Target, protein FAM136A-like: MSEQELGIKLQNMFKSIYEAADIKYIRPIKRDMFRCLNDCLDDKNTTKQVEKCSDVCGATVQKAMHIVQEEINGFQGRIDRCLMDCQDDVRNERDENKARLQFEGCANKCLNQFVPMVPEVTKSLCDRLDKIKKERNIR

Starting nanobody, numbered sequentially along its chain: QVQLQESGGGLVQAGGSLRLSCAASGNSFSLYLMGWYRQAPGKEREFVAAIFRSGLTRYADSVKGRFTISRDNAKNTVYLQMNSLKPEDTAVYYCASGDRRYWGQGTQVTVSS

Here is the predicted structure of the unmutated complex.
Amino acid sequence: MSEQELGIKLQNMFKSIYEAADIKYIRPIKRDMFRCLNDCLDDKNTTKQVEKCSDVCGATVQKAMHIVQEEINGFQGRIDRCLMDCQDDVRNERDENKARLQFEGCANKCLNQFVPMVPEVTKSLCDRLDKIKKERNIR
Amino acid sequence: QVQLQESGGGLVQAGGSLRLSCAASGNSFSLYLMGWYRQAPGKEREFVAAIFRSGLTRYADSVKGRFTISRDNAKNTVYLQMNSLKPEDTAVYYCASGDRRYWGQGTQVTVSS
């Protein structure tokens, strides 16, 4: 697998995870924040009340973004450990072409181990976001 | 194509510090893992440090605790902070991609007694 193909495969795994959560979870949570902000702008509120009200509207979005970051970083860390082993295997190889081909082969093997785990990571992410959505009664 | 450009080398007294930079142009899987190597006259090139795009790092034993590798993914730049420099750190320092497909031209670091 070429360098360019490895990069695309890696990007597609993370893109797939985010896209699975986007329409069903992330967008409704963001819409809820905007609805909250809209309500804060009621003419009955003073300028200071608007500021305080607005400051709390983003809490659920922030919690959701933290969950996304945590799941992505955990998955990324596992992939990075596998790729680190690939680097270690070739670090003393003096033939640059041999080192490059061995690293690419090893990296491809690493990514192939993690592609099947994408559904599991995706389910974990969506389940955690679903819990937040339900806690806040977000539609 | 990826191009790598080192900077920040120079002459420093033992115990001093230098900070090397490696600016990368282009976008490639090869830039996912970046590293520093060095080569002293008459010696083979040796690994110094590496950093993943995620921030995970690895160091050669000879520099652990004295050198710190970091990266700024927004600037596509990798840094090597070298503290407590010793004469044996004198070498040409090279930035390289993790698969060693791309190399910089090198920057000279000279540590005097």
């Amino acid at each position: 697998m070429s360098e360019q193909e490895l990069g695309i495969k890696l990007q597609n795994m993370f893109k797939s995870i985010y896209e699975a959560a986007d329409i069903k979870y992330i967008r409704p949570i963001k819409r809820d924040m905007f609805r909250c902000l809209n309500d804060c702008l009621d003419d009955k509120n003073t300028t200071k009340q608007v500021e305080k009200c607005s400051d709390v509207c983003g809490a659920t979005v922030q919690k959701a973004m933290h969950i996304v970051q945590e799941e992505i970083n955990g998955f990324q860390g596992r992939i990075d450990r596998c790729l680190m082993d690939c680097q270690d295997d070739v670090r003393n190889e003096r033939d640059e072409n041999k080192a490059r081909l061995q690293f690419e082969g090893c990296a491809n093997k690493c990514l192939n181990q993690f592609v099947p785990m994408v559904p599991e990571v995706t389910k974990s992410l969506c389940d955690r976001l679903d819990k937040i959505k339900k806690e806040r009664n977000i539609r | 194509q990826v191009q790598l450009q080192e900077s920040g080398g120079g002459l420093v007294q033992a115990g001093g510090s230098l900070r090397l930079s490696c600016a990368a142009s282009g976008n490639s899987f090869s830039l996912y893992l970046m590293g520093w190597y060095r080569q002293a006259p008459g010696k083979e090139r040796e690994f110094v440090a590496a950093i993943f795009r995620s921030g995970l790092t690895r160091y050669a034993d000879s520099v652990k605790g004295r050198f710190t590798i970091s990266r700024d993914n927004a600037k596509n730049t990798v840094y090597l902070q070298m503290n407590s420099l010793k004469p044996e750190d004198t070498a040409v320092y090279y930035c390289a991609s993790g698969d060693r497909r791309y190399w910089g031209q090198g920057t000279q670091v000279t540590v005097s007694s």

The structures and binding effects described here are computed predictions, not measurements.

## Mutant 1

What happens if the nanobody changes Y to G at position 32 (CDR1), R to Y at position 100 and R to K at position 101 (both CDR3)?

Prediction: Binding is reduced, so the starting design remains the running best. Y32 hydrogen-bonds to target Q76 and D80, while binder R100 forms a salt bridge with target E96, and R101 with E3 and E104. The mutant has no reliable pose, so which of these survive is unknown.

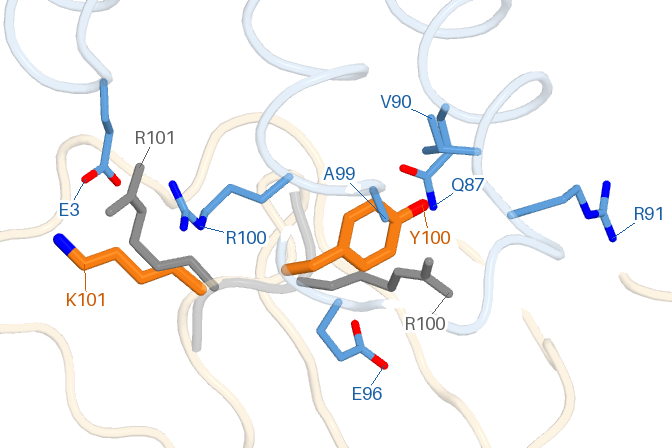
Mutant Y100 and K101 overlaid on the earlier pose near target E3, E96 and R100, with old side chains gray, new ones orange and target residues blue. In every panel, a dashed line is a polar contact in that particular model; the text counts only contacts that most of the models share.

## Mutant 2

What about S to T at position 28 (CDR1), R to Y at position 58 (CDR2) and R to Y at position 101?

Prediction: Modelled binding is reduced, and the mutations are dropped. Tyrosines cannot reproduce the salt bridges from R58 to target D88 or from R101 to target E3 and E104, though an uncertain pose leaves the cause open.

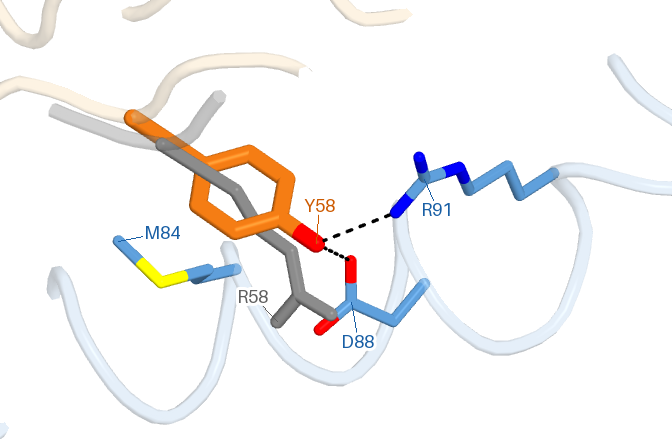
R to Y at position 58, near target M84, D88 and R91.

## Mutant 3

What follows from S to R at position 30 (CDR1), F to M at position 52 (CDR2) and R to N at position 58?

Prediction: Binding is essentially unchanged, and the running best stays. The nanobody docks differently, with position 30 leaving target E3 for a salt bridge with E96. M52 still rests on target D80 and M84, but N58 makes no lasting contact. Gains and losses may cancel.

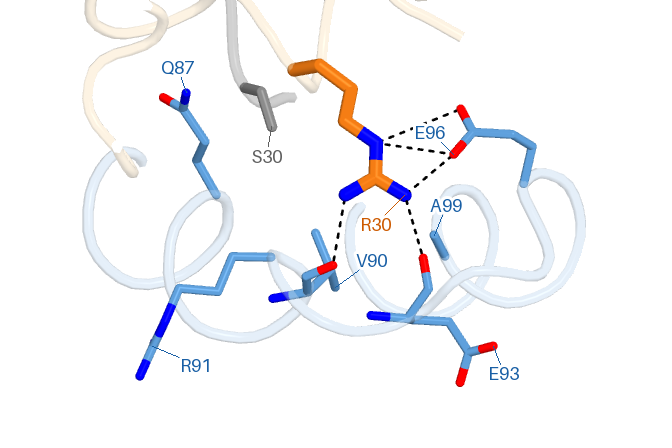
S to R at position 30, with the old binder overlaid on the new pose, near target Q87, E93 and E96.

## Mutant 4

How does the design fare with F to N at position 29 (CDR1) and S to D at position 54 (CDR2)?

Prediction: With binding reduced, neither is kept. F29 lies against target L6, L10 and A107, and S54 hydrogen-bonds to target D80. No dependable pose emerges, but aspartate could repel D80.

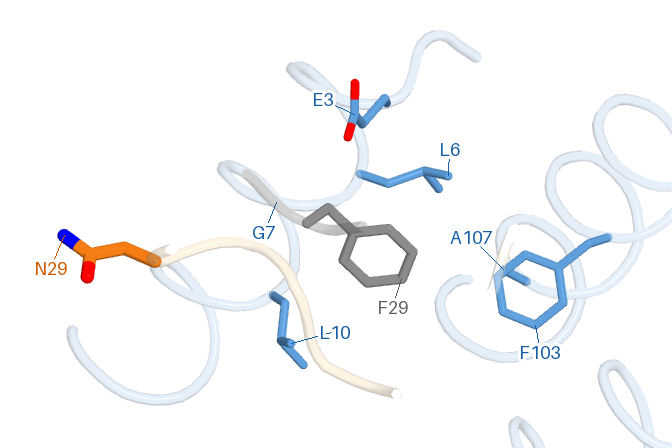
F to N at position 29, overlaid on the earlier pose near target L6, L10 and A107.

## Mutant 5

What is the effect of L to H at position 56 (CDR2), R to E at position 58 and D to H at position 99 (CDR3)?

Prediction: Binding is about unchanged, so none carries forward. H56 keeps leucine's contacts with target D80 and M84. H99 removes a negative charge near target E3 and E104. E58 pairs with target R91 but now faces the like-charged D88, possibly offsetting those benefits.

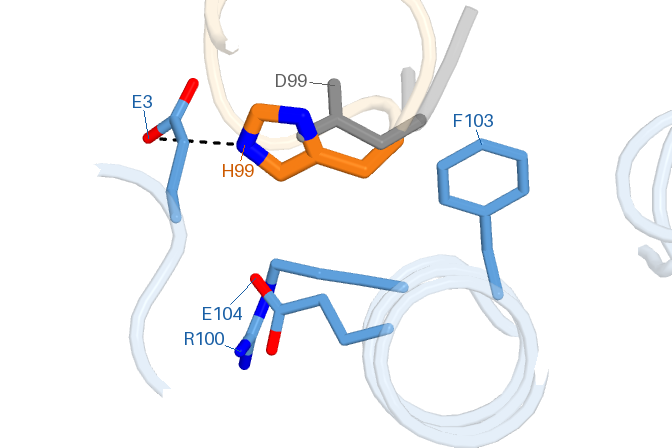
D to H at position 99, near target E3, R100, F103 and E104.

## Mutant 6

What if we combine S to F at position 30, G to N at position 98 (CDR3) and R to F at position 100?

Prediction: Expected binding is reduced, and the set is discarded. Phenylalanine side chains can replace neither S30's hydrogen bond to target E3 nor binder R100's bonds to target E96 and the R91 and E93 backbone. The new pose is too uncertain to assign blame.

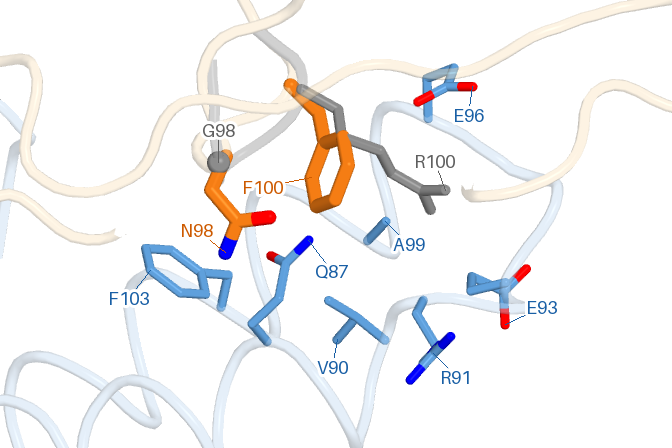
Mutant F100 and N98 overlaid on the earlier pose near target Q87, R91, E93 and E96.

## Mutant 7

What comes of F to S at position 29, S to H at position 54 and R to Y at position 100?

Prediction: The running best stays, as binding is reduced. Serine offers little surface to target L10, histidine may crowd D80, and tyrosine lacks the charge to pair with E96. Without a settled pose, these remain guesses.

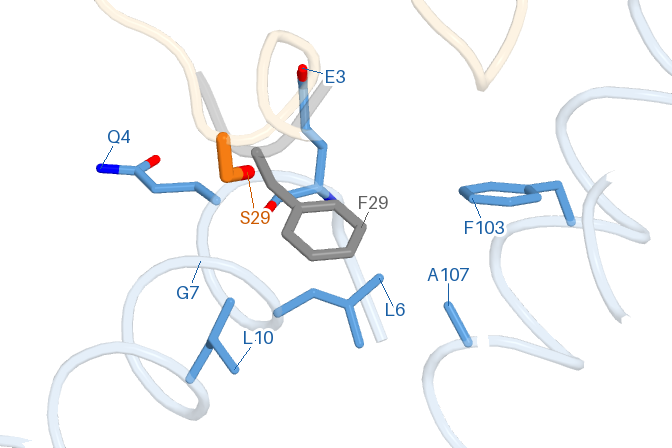
F to S at position 29, overlaid on the earlier pose near target L6, G7 and L10.

## Mutant 8

How do S to Y at position 54 and R to Y at position 58 affect CDR2?

Prediction: Binding is reduced, no pose is convincing, and both are dropped. Since asparagine and glutamate were tolerated at 58, losing the salt bridge to target D88 seems an incomplete explanation. Ring bulk at either position may matter.

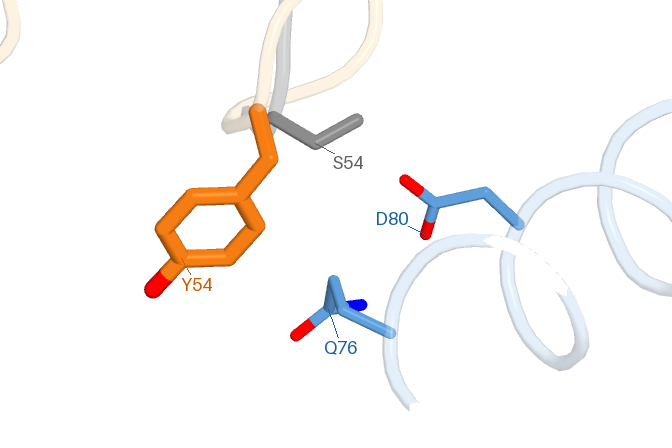
S to Y at position 54, overlaid on the earlier pose near target Q76 and D80.

## Mutant 9

What results from L to G at position 33 (CDR1), S to E at position 54 and D to M at position 99?

Prediction: This set is also dropped, with binding reduced and the pose unresolved. Glycine removes the side chain resting on target Q87, and glutamate may repel target D80, perhaps outweighing any relief from neutralizing position 99.

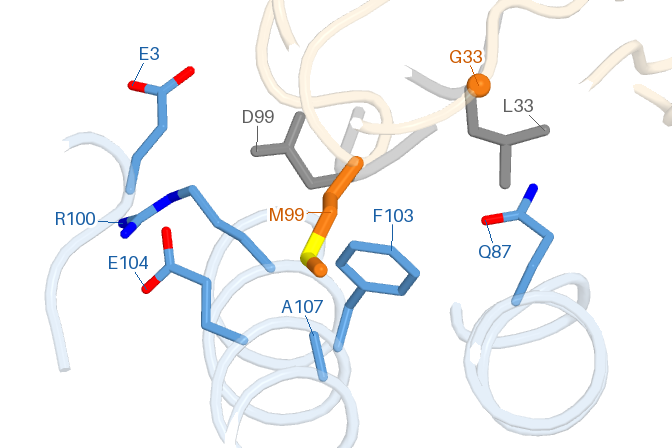
Mutant M99 and G33 overlaid on the earlier pose near target E3, Q87 and F103.

## Mutant 10

What happens with L to M at position 33, F to M at position 52 and D to S at position 99?

Prediction: Binding is greatly improved, making this the running best. M33 extends beyond target Q87 to L83, M84 and F103, while M52 retains phenylalanine's contacts. S99 hydrogen-bonds to target E3, where aspartate placed a like charge. Binder A50 also reaches target M84, and R58 pairs with D85. Fuller nonpolar packing and less repulsion plausibly contribute together.

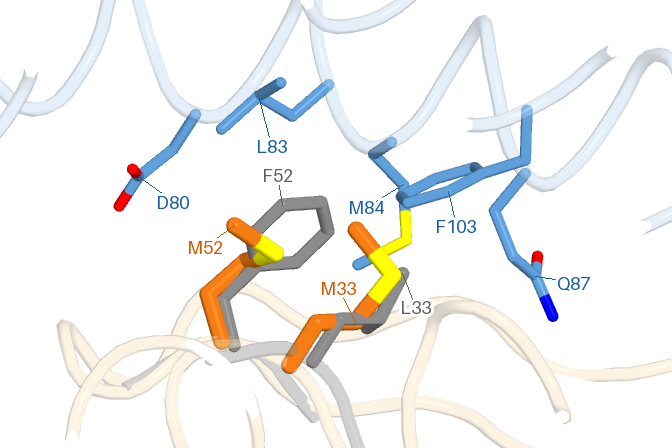
Mutant M52 and M33 near target D80, L83, M84, Q87 and F103.

## Mutant 11

What about I to V at position 51 (CDR2) and G to V at position 98?

Prediction: Binding is roughly unchanged, and neither is adopted. Position 51 hardly engages the target either way. V98 adds contact with target E3 and F103, but M33 loses target L83, perhaps an even trade.

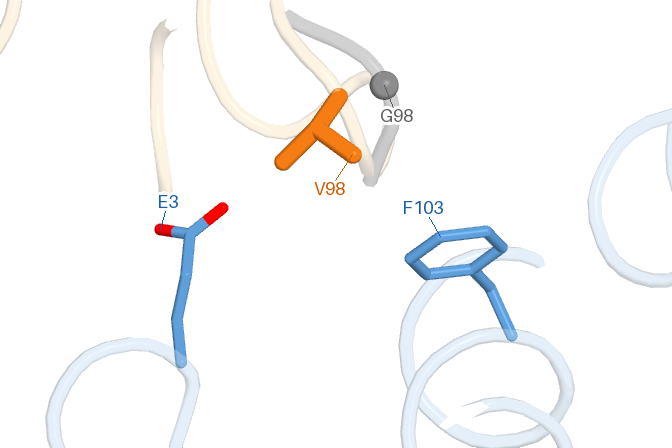
G to V at position 98, near target E3 and F103.

## Mutant 12

How does the design respond to S to L at position 28, A to I at position 50 (CDR2) and G to R at position 98?

Prediction: Binding is sharply reduced, so the running best stands. L28 reaches target L10 and Q11, I50 adds Q87, and R98 pairs with E3 and E104. Yet Y32 loses its bond to target Q76, M33 loses M84, and R58 loses D85. The larger side chains may disturb the existing fit.

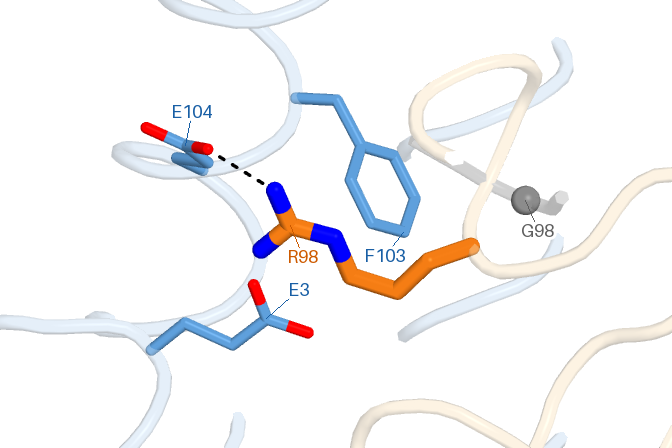
G to R at position 98, near target E3, F103 and E104.

## Mutant 13

What follows from Y to I at position 32 and Y to Q at position 59 (CDR2)?

Prediction: Binding is nearly unchanged, and neither carries forward. I32 only grazes target G7 and L10, giving up the hydrogen bonds to Q76 and D80. Position 59 stays peripheral. The contacts do not explain why this costs so little.

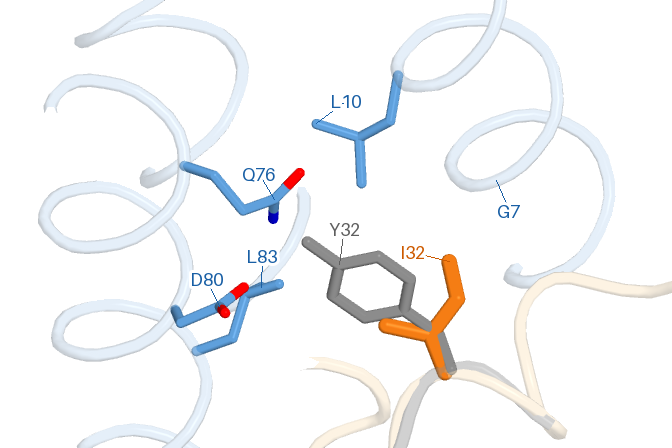
Y to I at position 32, near target L10, Q76, D80 and L83.

## Mutant 14

What is the effect of A to M at position 50, R to V at position 58 and S to V at position 99?

Prediction: Binding is greatly reduced, and all are discarded. Valines cannot supply R58's salt bridges to target D85 and D88 or S99's hydrogen bond to target E3. Methionine may crowd target M84, though no trustworthy pose shows this.

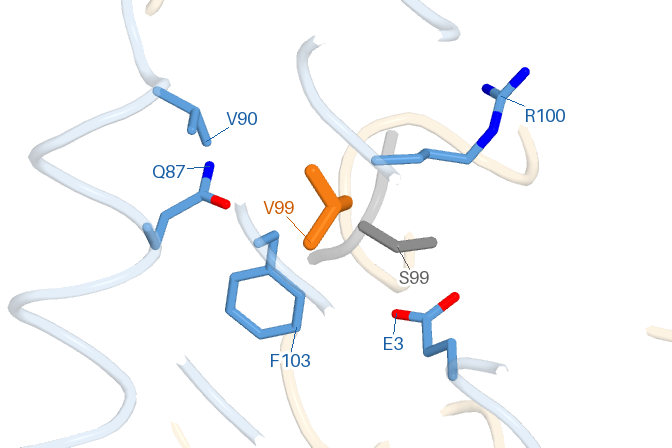
S to V at position 99, near target E3 and F103.

## Mutant 15

What comes of S to I at position 30 and R to E at position 101?

Prediction: Binding is improved, and this becomes the running best. I30 rests on target Q4 instead of bonding to E3. E101 gives up the E3 salt bridge and sits near the like-charged target E104, but offers a complementary charge beside target R100. Binder S97 and the G98 backbone now hydrogen-bond to E3, a rearrangement that may underlie the gain.

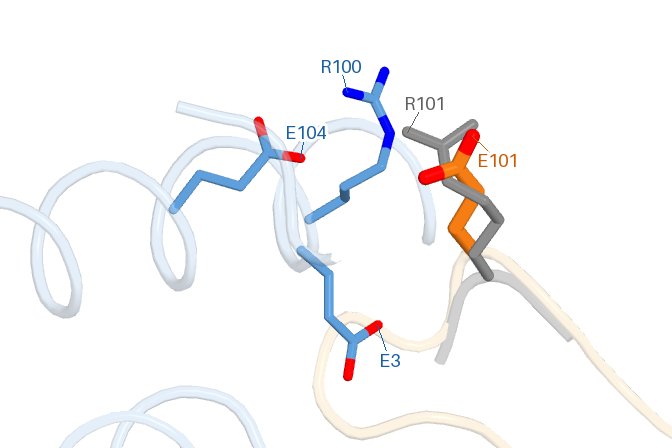
R to E at position 101, near target E3, R100 and E104.

## Mutant 16

What if we combine F to D at position 29, R to N at position 53 (CDR2) and G to N at position 98?

Prediction: Computed binding is reduced, so the running best stays. Position 29 trades packing on target I8 and Q11 for a backbone bond to Q11, and position 53 stays marginal. N98 still bonds to target E3, but E101 comes near that same acid, and Y32 loses its bonds to target Q76 and D80.

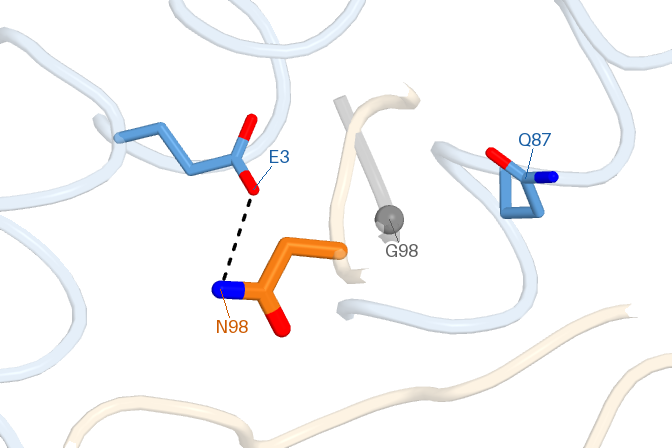
G to N at position 98, near target E3 and Q87.

## Mutant 17

What do F to D at position 29 and R to N at position 53 do alone?

Prediction: Binding is essentially unchanged, and the pair is not kept. D29 only brushes target I8 and Q11, while Y102 gains a bond to target Q4. This implicates N98 in the previous loss, perhaps because it unsettles the fit around target E3.

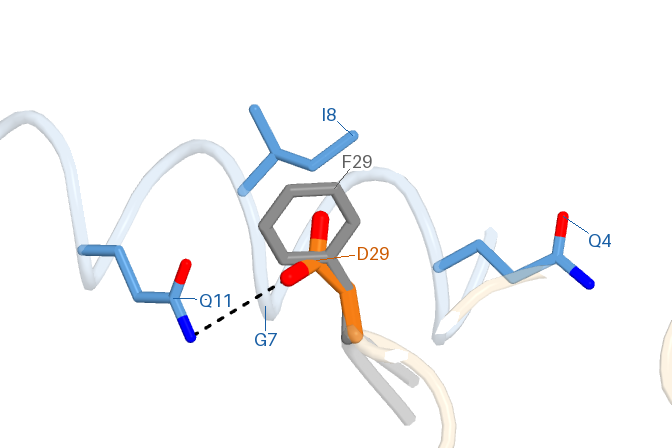
F to D at position 29, near target I8 and Q11.

## Mutant 18

How does CDR2 take I to Y at position 51 and M to H at position 52?

Prediction: Binding is strongly reduced, and both are dropped. I51 scarcely meets the target, whereas M52 covers target D80, L83 and M84. Polar histidine may suit that patch poorly, or tyrosine may distort the loop; no clear pose distinguishes them.

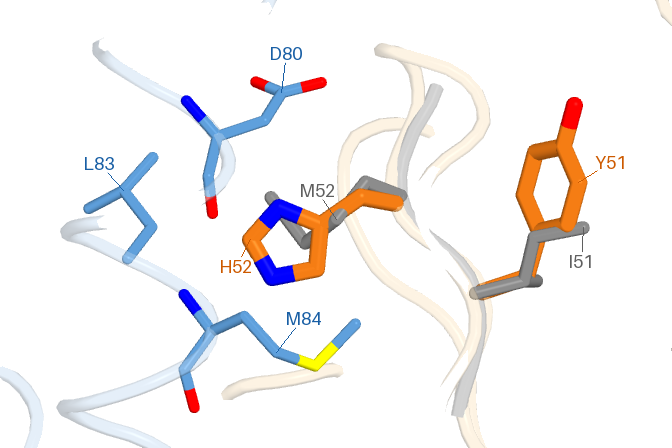
Mutant H52 and Y51 overlaid on the earlier pose near target D80, L83 and M84.

## What the predictions favor

Mutant 15 is the overall best, carrying I30, M33, M52, S99 and E101. Its predicted binding is greatly improved over the start, with moderate confidence in the interface.

Final nanobody: QVQLQESGGGLVQAGGSLRLSCAASGNSFILYMMGWYRQAPGKEREFVAAIMRSGLTRYADSVKGRFTISRDNAKNTVYLQMNSLKPEDTAVYYCASGSREYWGQGTQVTVSS

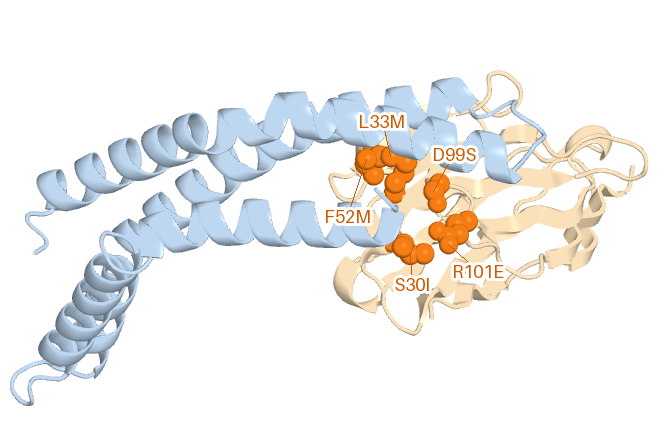
The final complex, with the target pale blue, the binder pale orange and side chains that differ from the start as orange spheres.

The predictions favor nonpolar side chains over target L83, M84 and F103, supplied by binder M33 and M52, with A50 and L56 alongside. Around target E3, they favor small hydrogen-bond donors: binder S97, the G98 backbone and S99. Elsewhere, binder S54 bonds to target D80, R58 pairs with D85 and D88, and binder R100 pairs with E96. Framework E44 and R45 meet target R94 and E96. Binder positions 29 and 32 make contacts but tolerate some replacements.

The models argue against asparagine at binder position 98. They also suggest avoiding bulk at 50, acidic or large residues at 54, histidine at 52 and aromatic rings at 100, although those mutations were only tried alongside others.